Antibody variants against ribosomal protein eL20

The target is eL20, a protein of the large ribosomal subunit. The modelled site covers neighbouring beta strands and an adjoining acidic loop, and the binder is an antibody Fv.

Target sequence: MQAYRVLGSFPNGKNIQEFTMDVVASDEADARHRVESNFGSRHRVSRRFVNIASIEVIDPSDSKEPKVISAFRGDTSPSAAVATESSAASEEE

Starting design: VH: QVQLVQSGAEVKKPGSSVKVSCKASGGTSSSYAISWVRQAPGQGLEYLGEVIMSYGYANYNKKFKGRVTITADKSTSTAYMELSSLRSEDTAVYYCARHDGSWYYDTRSFEYWGQGTMVTVSS VL: DVVMTQSPLSLPVTLGQPASISCRSSQSRFKLLLKSLLNWFQQRPGQSPRRLIYKASTRASGVPDRFSGSGSGTDFTLKISRVEAEDVGVYYCMQSMMKPYTFGQGTKLEIK

Predicted structure:
Amino acid sequence: MQAYRVLGSFPNGKNIQEFTMDVVASDEADARHRVESNFGSRHRVSRRFVNIASIEVIDPSDSKEPKVISAFRGDTSPSAAVATESSAASEEE
Amino acid sequence: QVQLVQSGAEVKKPGSSVKVSCKASGGTSSSYAISWVRQAPGQGLEYLGEVIMSYGYANYNKKFKGRVTITADKSTSTAYMELSSLRSEDTAVYYCARHDGSWYYDTRSFEYWGQGTMVTVSS
Amino acid sequence: DVVMTQSPLSLPVTLGQPASISCRSSQSRFKLLLKSLLNWFQQRPGQSPRRLIYKASTRASGVPDRFSGSGSGTDFTLKISRVEAEDVGVYYCMQSMMKPYTFGQGTKLEIK
Repeated sequence: MQAYRVLGSFPNGKNIQEFTMDVVASDEADARHRVESNFGSRHRVSRRFVNIASIEVIDPSDSKEPKVISAFRGDTSPSAAVATESSAASEEE
Repeated sequence: QVQLVQSGAEVKKPGSSVKVSCKASGGTSSSYAISWVRQAPGQGLEYLGEVIMSYGYANYNKKFKGRVTITADKSTSTAYMELSSLRSEDTAVYYCARHDGSWYYDTRSFEYWGQGTMVTVSS
Repeated sequence: DVVMTQSPLSLPVTLGQPASISCRSSQSRFKLLLKSLLNWFQQRPGQSPRRLIYKASTRASGVPDRFSGSGSGTDFTLKISRVEAEDVGVYYCMQSMMKPYTFGQGTKLEIK
């Protein structure tokens, strides 16, 4: 279980939006899946239209994402703190 | 203020391994990565990979996968790069560099560089 | 891998005159991210590289204001408004958007 920073883009209406999203995941494939599922739940973006530029492990202390911060503070189980977060992080970059 | 000090020059035979160290000092950040970049004589710069010092997690340039191992000793603030199965084309100066990043939008910029370590591979 | 292409590769310049170095990315799908993760380095003869510019246009600490960076999309430029003797060296652009991070071929600046 690690913190990942994911960079990418997705279609939002007529525009392509670029994003940065921090997620808690068990590995890179899981991080990709969680990011792609997040955009799918928005009802506009199939997972195949989410373009990922990079997926990098980060030190959780470099994240300002509340769900990443919460997951690594020790008062919340890491598995319970796994976030489907962060759709809000970059709707308009 | 941040300094990166690397181990000394090495002369190696083809087929052997080399391990270069990079000790970081002087910074106030508790979170950073050390990256490795090499430069063959008269040539450009080539990224090898990096290690997150707090976790020991390493990322590699796929070109060197299987030959490069990058590790961290957090207690001494020292990163190591080991390159195995050395060939003559691995003759280069090997630099360590530290990422500038503590923000949501990490610049992933090499703000600090070590002095370089010459590795010569010859018979 | 993202290819960063610099032009020119050799740049003889008269002291006091301007110099301009271009850098172009083979990756066009992430233009805003690329701008945020486009870096320029200077390597003086016999020295380690030194960061000049990051985020395409932000000067690093201690870099004289005669150096400037600009660009967007896939095309970026480093300019030196008036070249000084201490500017001799090789200049590299680098993208840190996608792994592996990649550098341009380098532009060797010389005084004619």

All structures and outcomes here are computed rather than measured. Numbering is sequential along each chain; antibody residues are marked heavy or light, and all others belong to the target. Each round edits the working design, the best variant so far.

What's the likely effect of light Lys31→Asn? Likely no real change, so the working design stands. Either residue at this CDR-L1 position hydrogen-bonds to target Glu18 through the backbone, which probably makes the side chain less important.

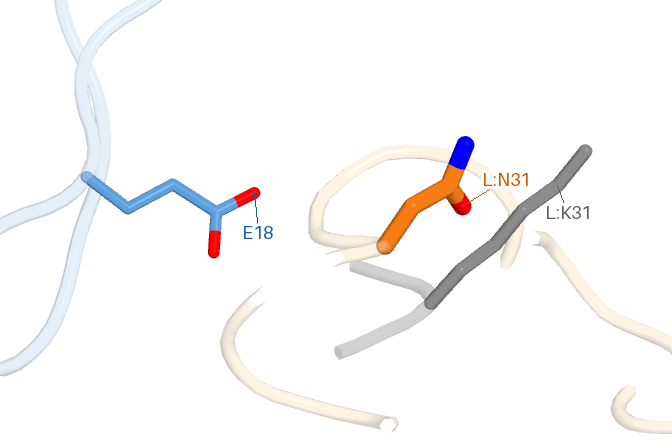
Light Lys31→Asn beside target Glu18, with the old side chain gray, the new one orange and the target blue. Each close-up shows one of several predicted models, with close polar atoms joined by dashes; a bond that most other predictions lack is treated as absent in the text.

Would heavy Tyr105→Asp hurt the binder's grip on the target? Yes, predicted binding weakens greatly, and the edit is dropped. The CDR-H3 tyrosine only grazes Thr20, yet the aspartate variant cannot be placed reliably. That contact does not explain the loss; perhaps the ring supports the loop, or the acidic surroundings disfavor another negative charge.

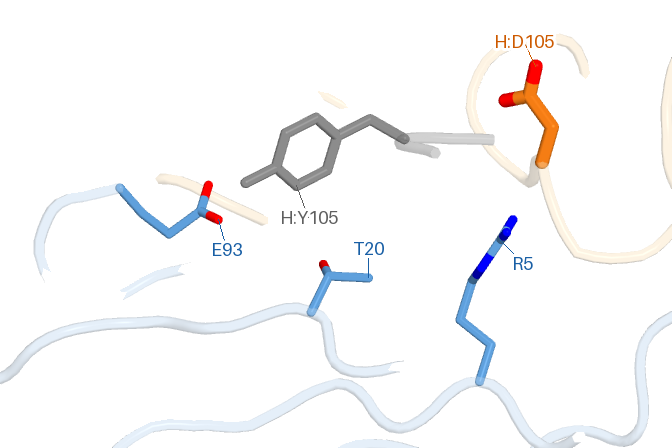
Heavy Tyr105→Asp laid onto the earlier pose, near target Arg5, Thr20 and Glu93.

Is the interaction likely to be reinforced by light Phe30→Thr? No, it is likely left as is, and phenylalanine stays. Its ring, in CDR-L1, covers Gly8, Ser9, Asn51, Ile52 and Ala53. Threonine reaches only Ala53, and light Arg29 loses its hydrogen bond to Asn51. New contacts may compensate: heavy Ser102 makes a backbone hydrogen bond to Arg5, and light Met97 meets Ala53.

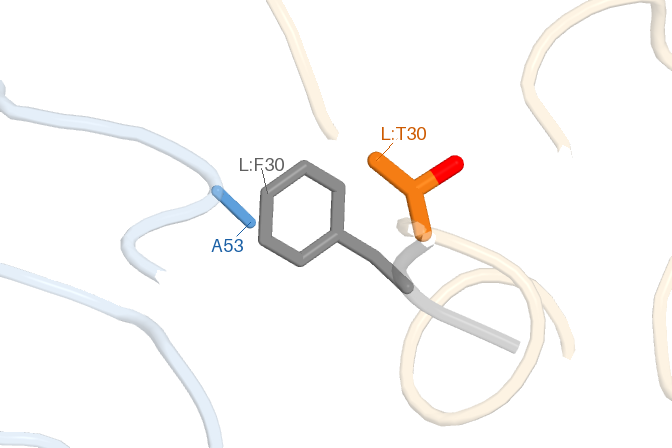
Light Phe30→Thr near target Ala53, with the old binder laid onto the new pose.

What is light Leu32→Asn likely to do? Predicted binding barely moves, and the edit is not kept. Leucine rests against Glu18 and makes a backbone hydrogen bond to it, whereas asparagine has no lasting contact. This part of CDR-L1's hold seems dispensable on its own.

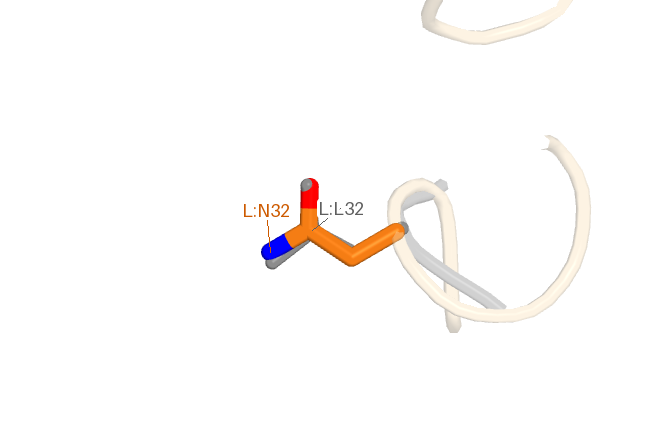
Light Leu32→Asn overlaid in the new pose, with no target residue close enough to draw.

Would heavy Trp103→Arg loosen the grip? No, it is predicted to improve it, and the edit enters the working design. The CDR-H3 tryptophan only brushes Asp62, while arginine lies against Lys64. Heavy Asp106 also gains a salt bridge to Arg5, and heavy Tyr55 a contact with Pro78. A flexible, positive side chain plausibly suits this largely acidic target loop.

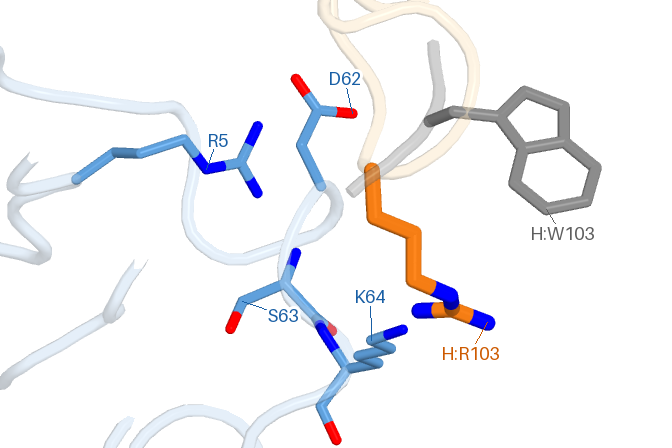
Heavy Trp103→Arg with target Arg5, Asp62, Ser63 and Lys64.

Is the interaction likely to be reinforced by heavy Asp106→Thr/light Met97→Leu? Yes, likely reinforced, and both edits carry forward. In CDR-H3, threonine gives up the Arg5 salt bridge and only skims the target. In CDR-L3, leucine keeps the backbone hydrogen bond to Ser54 and adds packing against Leu7 and Ala53. The pose shifts, and heavy Ser31 settles against Asp59. The hydrophobic fit may outweigh the lost charge pair, but neither edit can be credited alone.

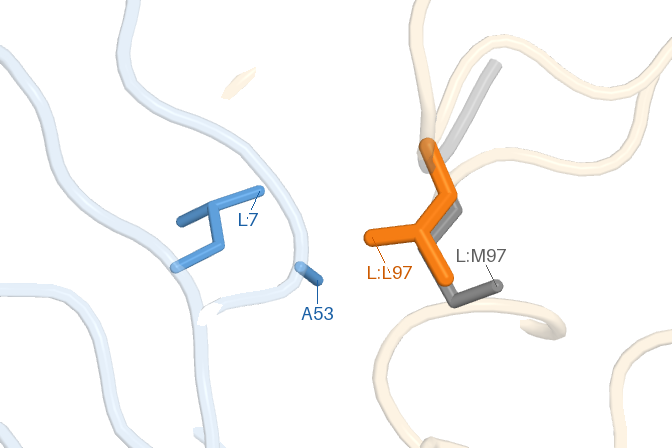
Light Met97→Leu with target Leu7 and Ala53.

What's the likely effect of heavy Ser31→Asn? Likely a loss in binding, so serine stays in CDR-H1. Asparagine preserves the Asp59 packing and Asp62 hydrogen bond and adds a bond to Ser61, so the local contacts do not explain the result. Elsewhere, heavy Ser102 loses its backbone bond to Arg5, which may contribute.

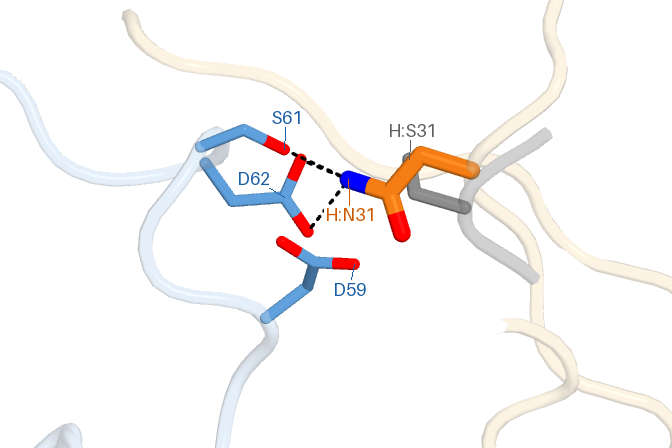
Heavy Ser31→Asn with target Asp59, Ser61 and Asp62.

Would heavy Arg108→Tyr/light Leu33→Thr hurt the grip? Yes, predicted binding falls sharply, and neither edit is kept. The CDR-H3 arginine touches Leu7, hydrogen-bonds to Ser54 and forms a salt bridge with Glu56; tyrosine finds no stable contact. In CDR-L1, threonine keeps the backbone bond to Glu18 and adds another hydrogen bond, but loses leucine's packing against Leu7, Gly8 and Glu18. The pose shifts, and lost charge pairing, lost hydrophobic cover or both could be responsible.

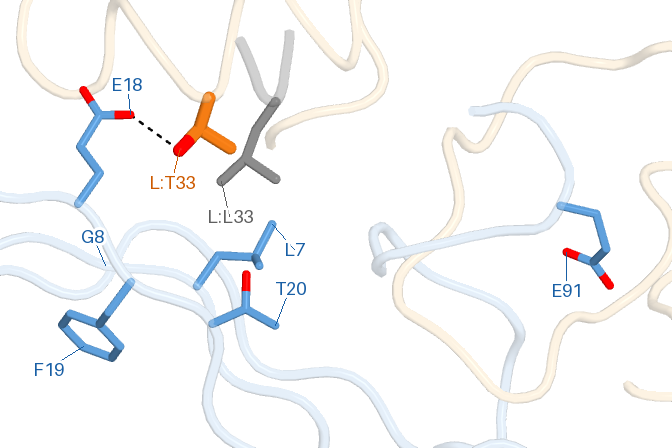
Light Leu33→Thr with target Leu7, Gly8, Glu18 and nearby residues.

Is light Phe30→Val likely to strengthen the interaction? No, it likely undermines it, and the edit is dropped. Valine retains only the Ala53 contact, and light Arg29 lets go of Asn51. Threonine was tolerated with similar losses in an earlier working design, but here light Lys31 and light Leu32 also lose their backbone bonds to Glu18, suggesting a less securely seated loop.

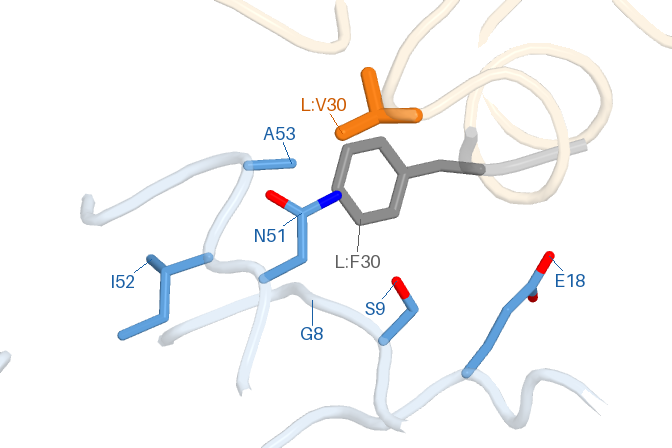
Light Phe30→Val with target Gly8, Ser9, Glu18 and Asn51 through Ala53.

What should be expected of heavy Arg103→Thr/light Phe30→Asn? Likely weaker binding, so the working design stands. Threonine loses arginine's packing against Asp62 and Lys64 and scarcely reaches Arg5. Asparagine still touches Ala53 but trades the rest of the ring's packing for hydrogen bonds to Ser9 and Asn51. The pose shifts, and light Leu97 leaves Leu7. Either edit could account for the decline.

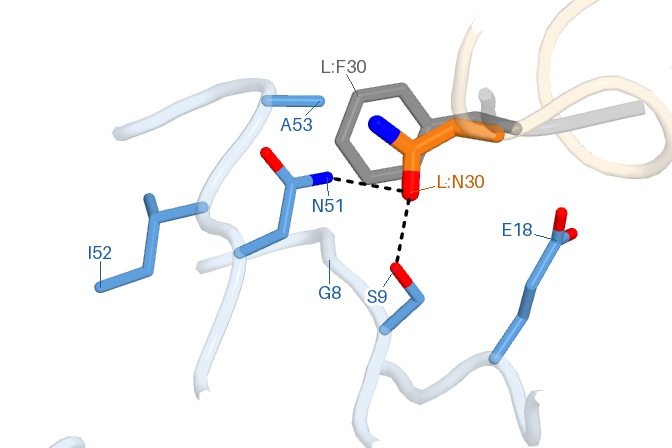
Light Phe30→Asn with target Ser9, Asn51, Ala53 and nearby residues.

Would light Phe30→Gly weaken the hold on the target? Yes, modelled binding is weaker, and phenylalanine remains. Without a side chain, the position hardly meets Asn51 and Ala53. As with valine, neighbouring binder residues lose their hydrogen bonds to Asn51 and Glu18. New packing elsewhere, including light Leu32 against Ile16, apparently cannot make up for this.

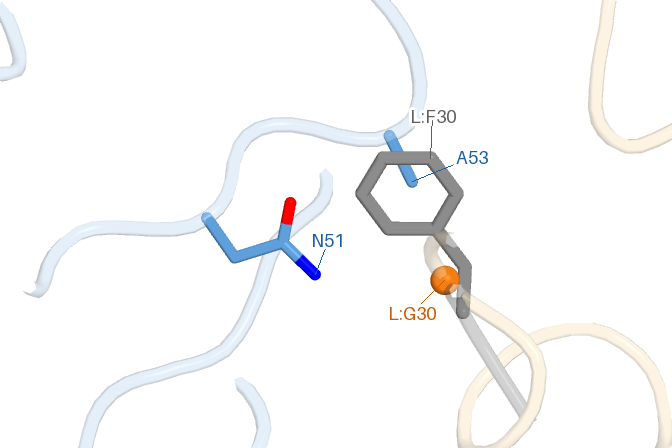
Light Phe30→Gly overlaid in the new pose, near target Asn51 and Ala53.

Is the interaction likely to be reinforced by heavy Ser31→Asp? No, likely undermined, and the edit is set aside. Serine sits against Asp59 and hydrogen-bonds to Asp62. Aspartate bonds to Ser61 but brings a negative charge close to both acids, so repulsion is a plausible cause.

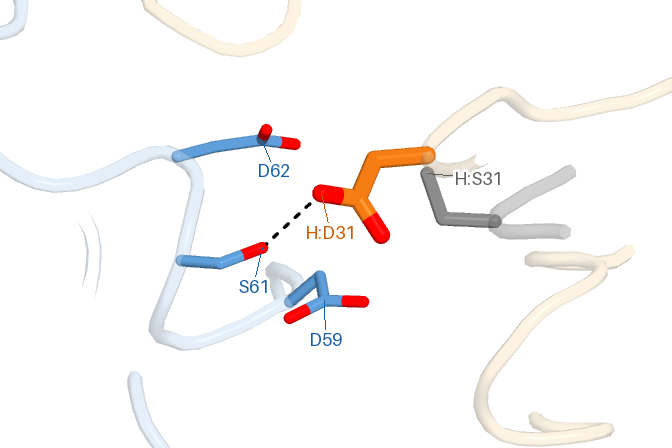
Heavy Ser31→Asp with target Asp59, Ser61 and Asp62.

What's the likely effect of heavy Tyr55→Leu? Likely a gain in binding, and the edit joins the working design. The CDR-H2 tyrosine lies against Val57 and Pro60, whereas leucine only skims Gln2 and Val57 through Asp59. Heavy Ile52 also loses contact with Ile58, and light Leu97 with Leu7. These thinner contacts do not explain the gain.

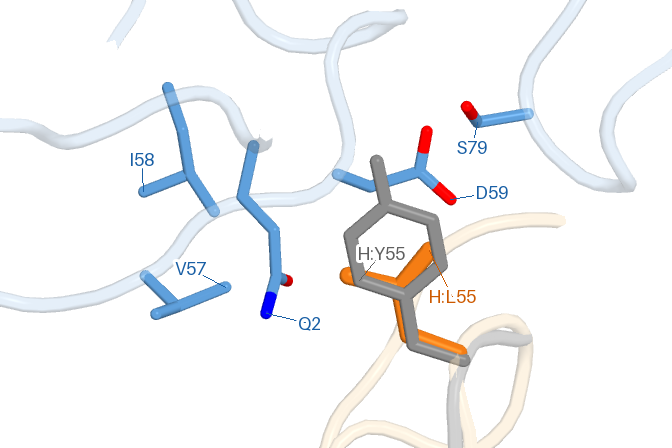
Heavy Tyr55→Leu overlaid in the new pose, near target Gln2, Val57, Ile58 and Asp59.

Would light Phe30→Ser/light Leu97→Val hurt the grip? Yes, binding is predicted to be much weaker, and both edits are dropped. Serine loses the ring's broad packing, while the shorter valine keeps the Ser54 backbone bond but loses Ala53. The pose shifts, and light Lys31 and light Leu32 lose their backbone bonds to Glu18. Shrinking both side chains probably leaves the strands poorly covered.

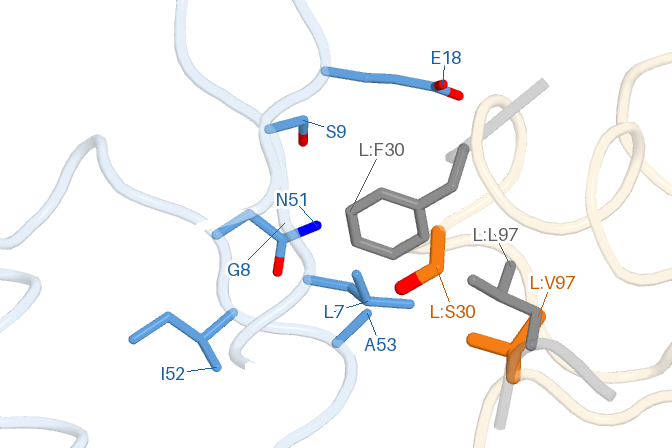
Light Phe30→Ser/light Leu97→Val with target Leu7 through Ser9, Glu18 and Asn51 through Ala53.

Is heavy Arg108→Gln likely to reinforce the interaction? No, it likely undermines it severely, so arginine stays. Shorter and neutral, glutamine keeps neither the Glu56 salt bridge nor the Ser54 hydrogen bond. The pose shifts, light Leu97 loses its bond to Ser54, and light Tyr101 its bond to Glu56. This lone edit suggests that arginine anchors a wider polar network.

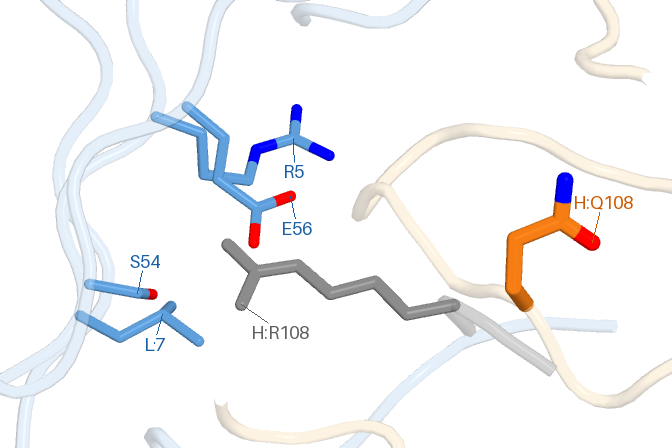
Heavy Arg108→Gln with target Arg5, Leu7, Ser54 and Glu56.

What is light Phe30→Leu/light Leu33→Lys likely to do? It likely causes a large loss in binding, and neither edit is kept. The antibody adopts a different pose, where the new leucine has no lasting contact and lysine bonds to the backbone of Ser26. The pair's former contacts along the strands vanish. A charge may be unwelcome against Leu7 and Gly8, though the edits cannot be separated.

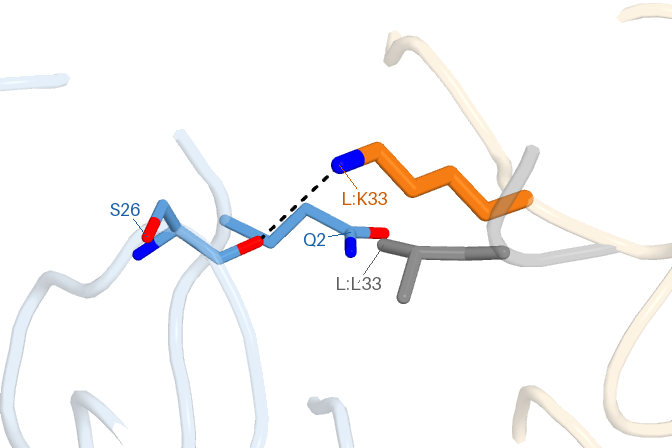
Light Leu33→Lys overlaid in the new pose, near target Gln2 and Ser26.

The best design in the series carries heavy Tyr55→Leu/heavy Trp103→Arg/heavy Asp106→Thr/light Met97→Leu. Its predicted binding ranks far above the start, and its interface is modelled with confidence.

Final design: VH: QVQLVQSGAEVKKPGSSVKVSCKASGGTSSSYAISWVRQAPGQGLEYLGEVIMSLGYANYNKKFKGRVTITADKSTSTAYMELSSLRSEDTAVYYCARHDGSRYYTTRSFEYWGQGTMVTVSS VL: DVVMTQSPLSLPVTLGQPASISCRSSQSRFKLLLKSLLNWFQQRPGQSPRRLIYKASTRASGVPDRFSGSGSGTDFTLKISRVEAEDVGVYYCMQSLMKPYTFGQGTKLEIK

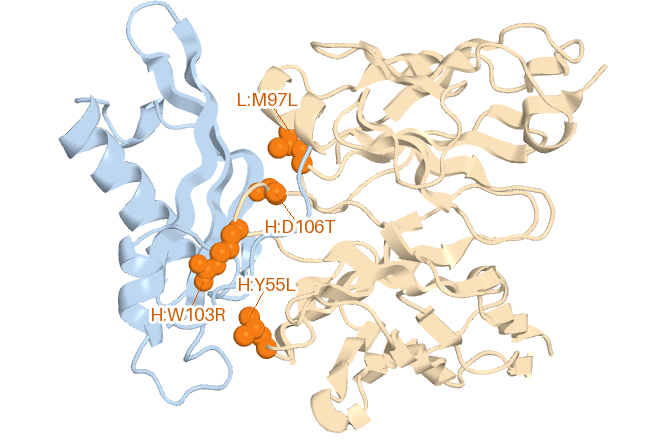
The final complex, with the target pale blue, the binder pale orange and side chains that differ from the start as orange spheres.

The predictions favor a long, positive side chain at heavy Arg108 to engage Ser54 and Glu56, with light Lys99 and light Tyr101 also meeting Glu56. Across the strands they favor hydrophobic cover from light Phe30, light Leu33 and light Leu97, alongside CDR-L1 backbone bonds to Glu18, though the evidence for the leucines comes from paired edits. Near the acidic loop, they prefer small, neutral heavy Ser31, positive heavy Arg103 and aliphatic heavy Leu55.

They disfavor aspartate at heavy 31 or 105, asparagine at heavy 31, and loss of heavy Arg108. Shrinking light Phe30 is risky, although threonine is tolerated in the starting design, as is asparagine at light 31 or 32. Extra hydrogen bonds alone do not assure better predicted binding, particularly where they replace hydrophobic packing.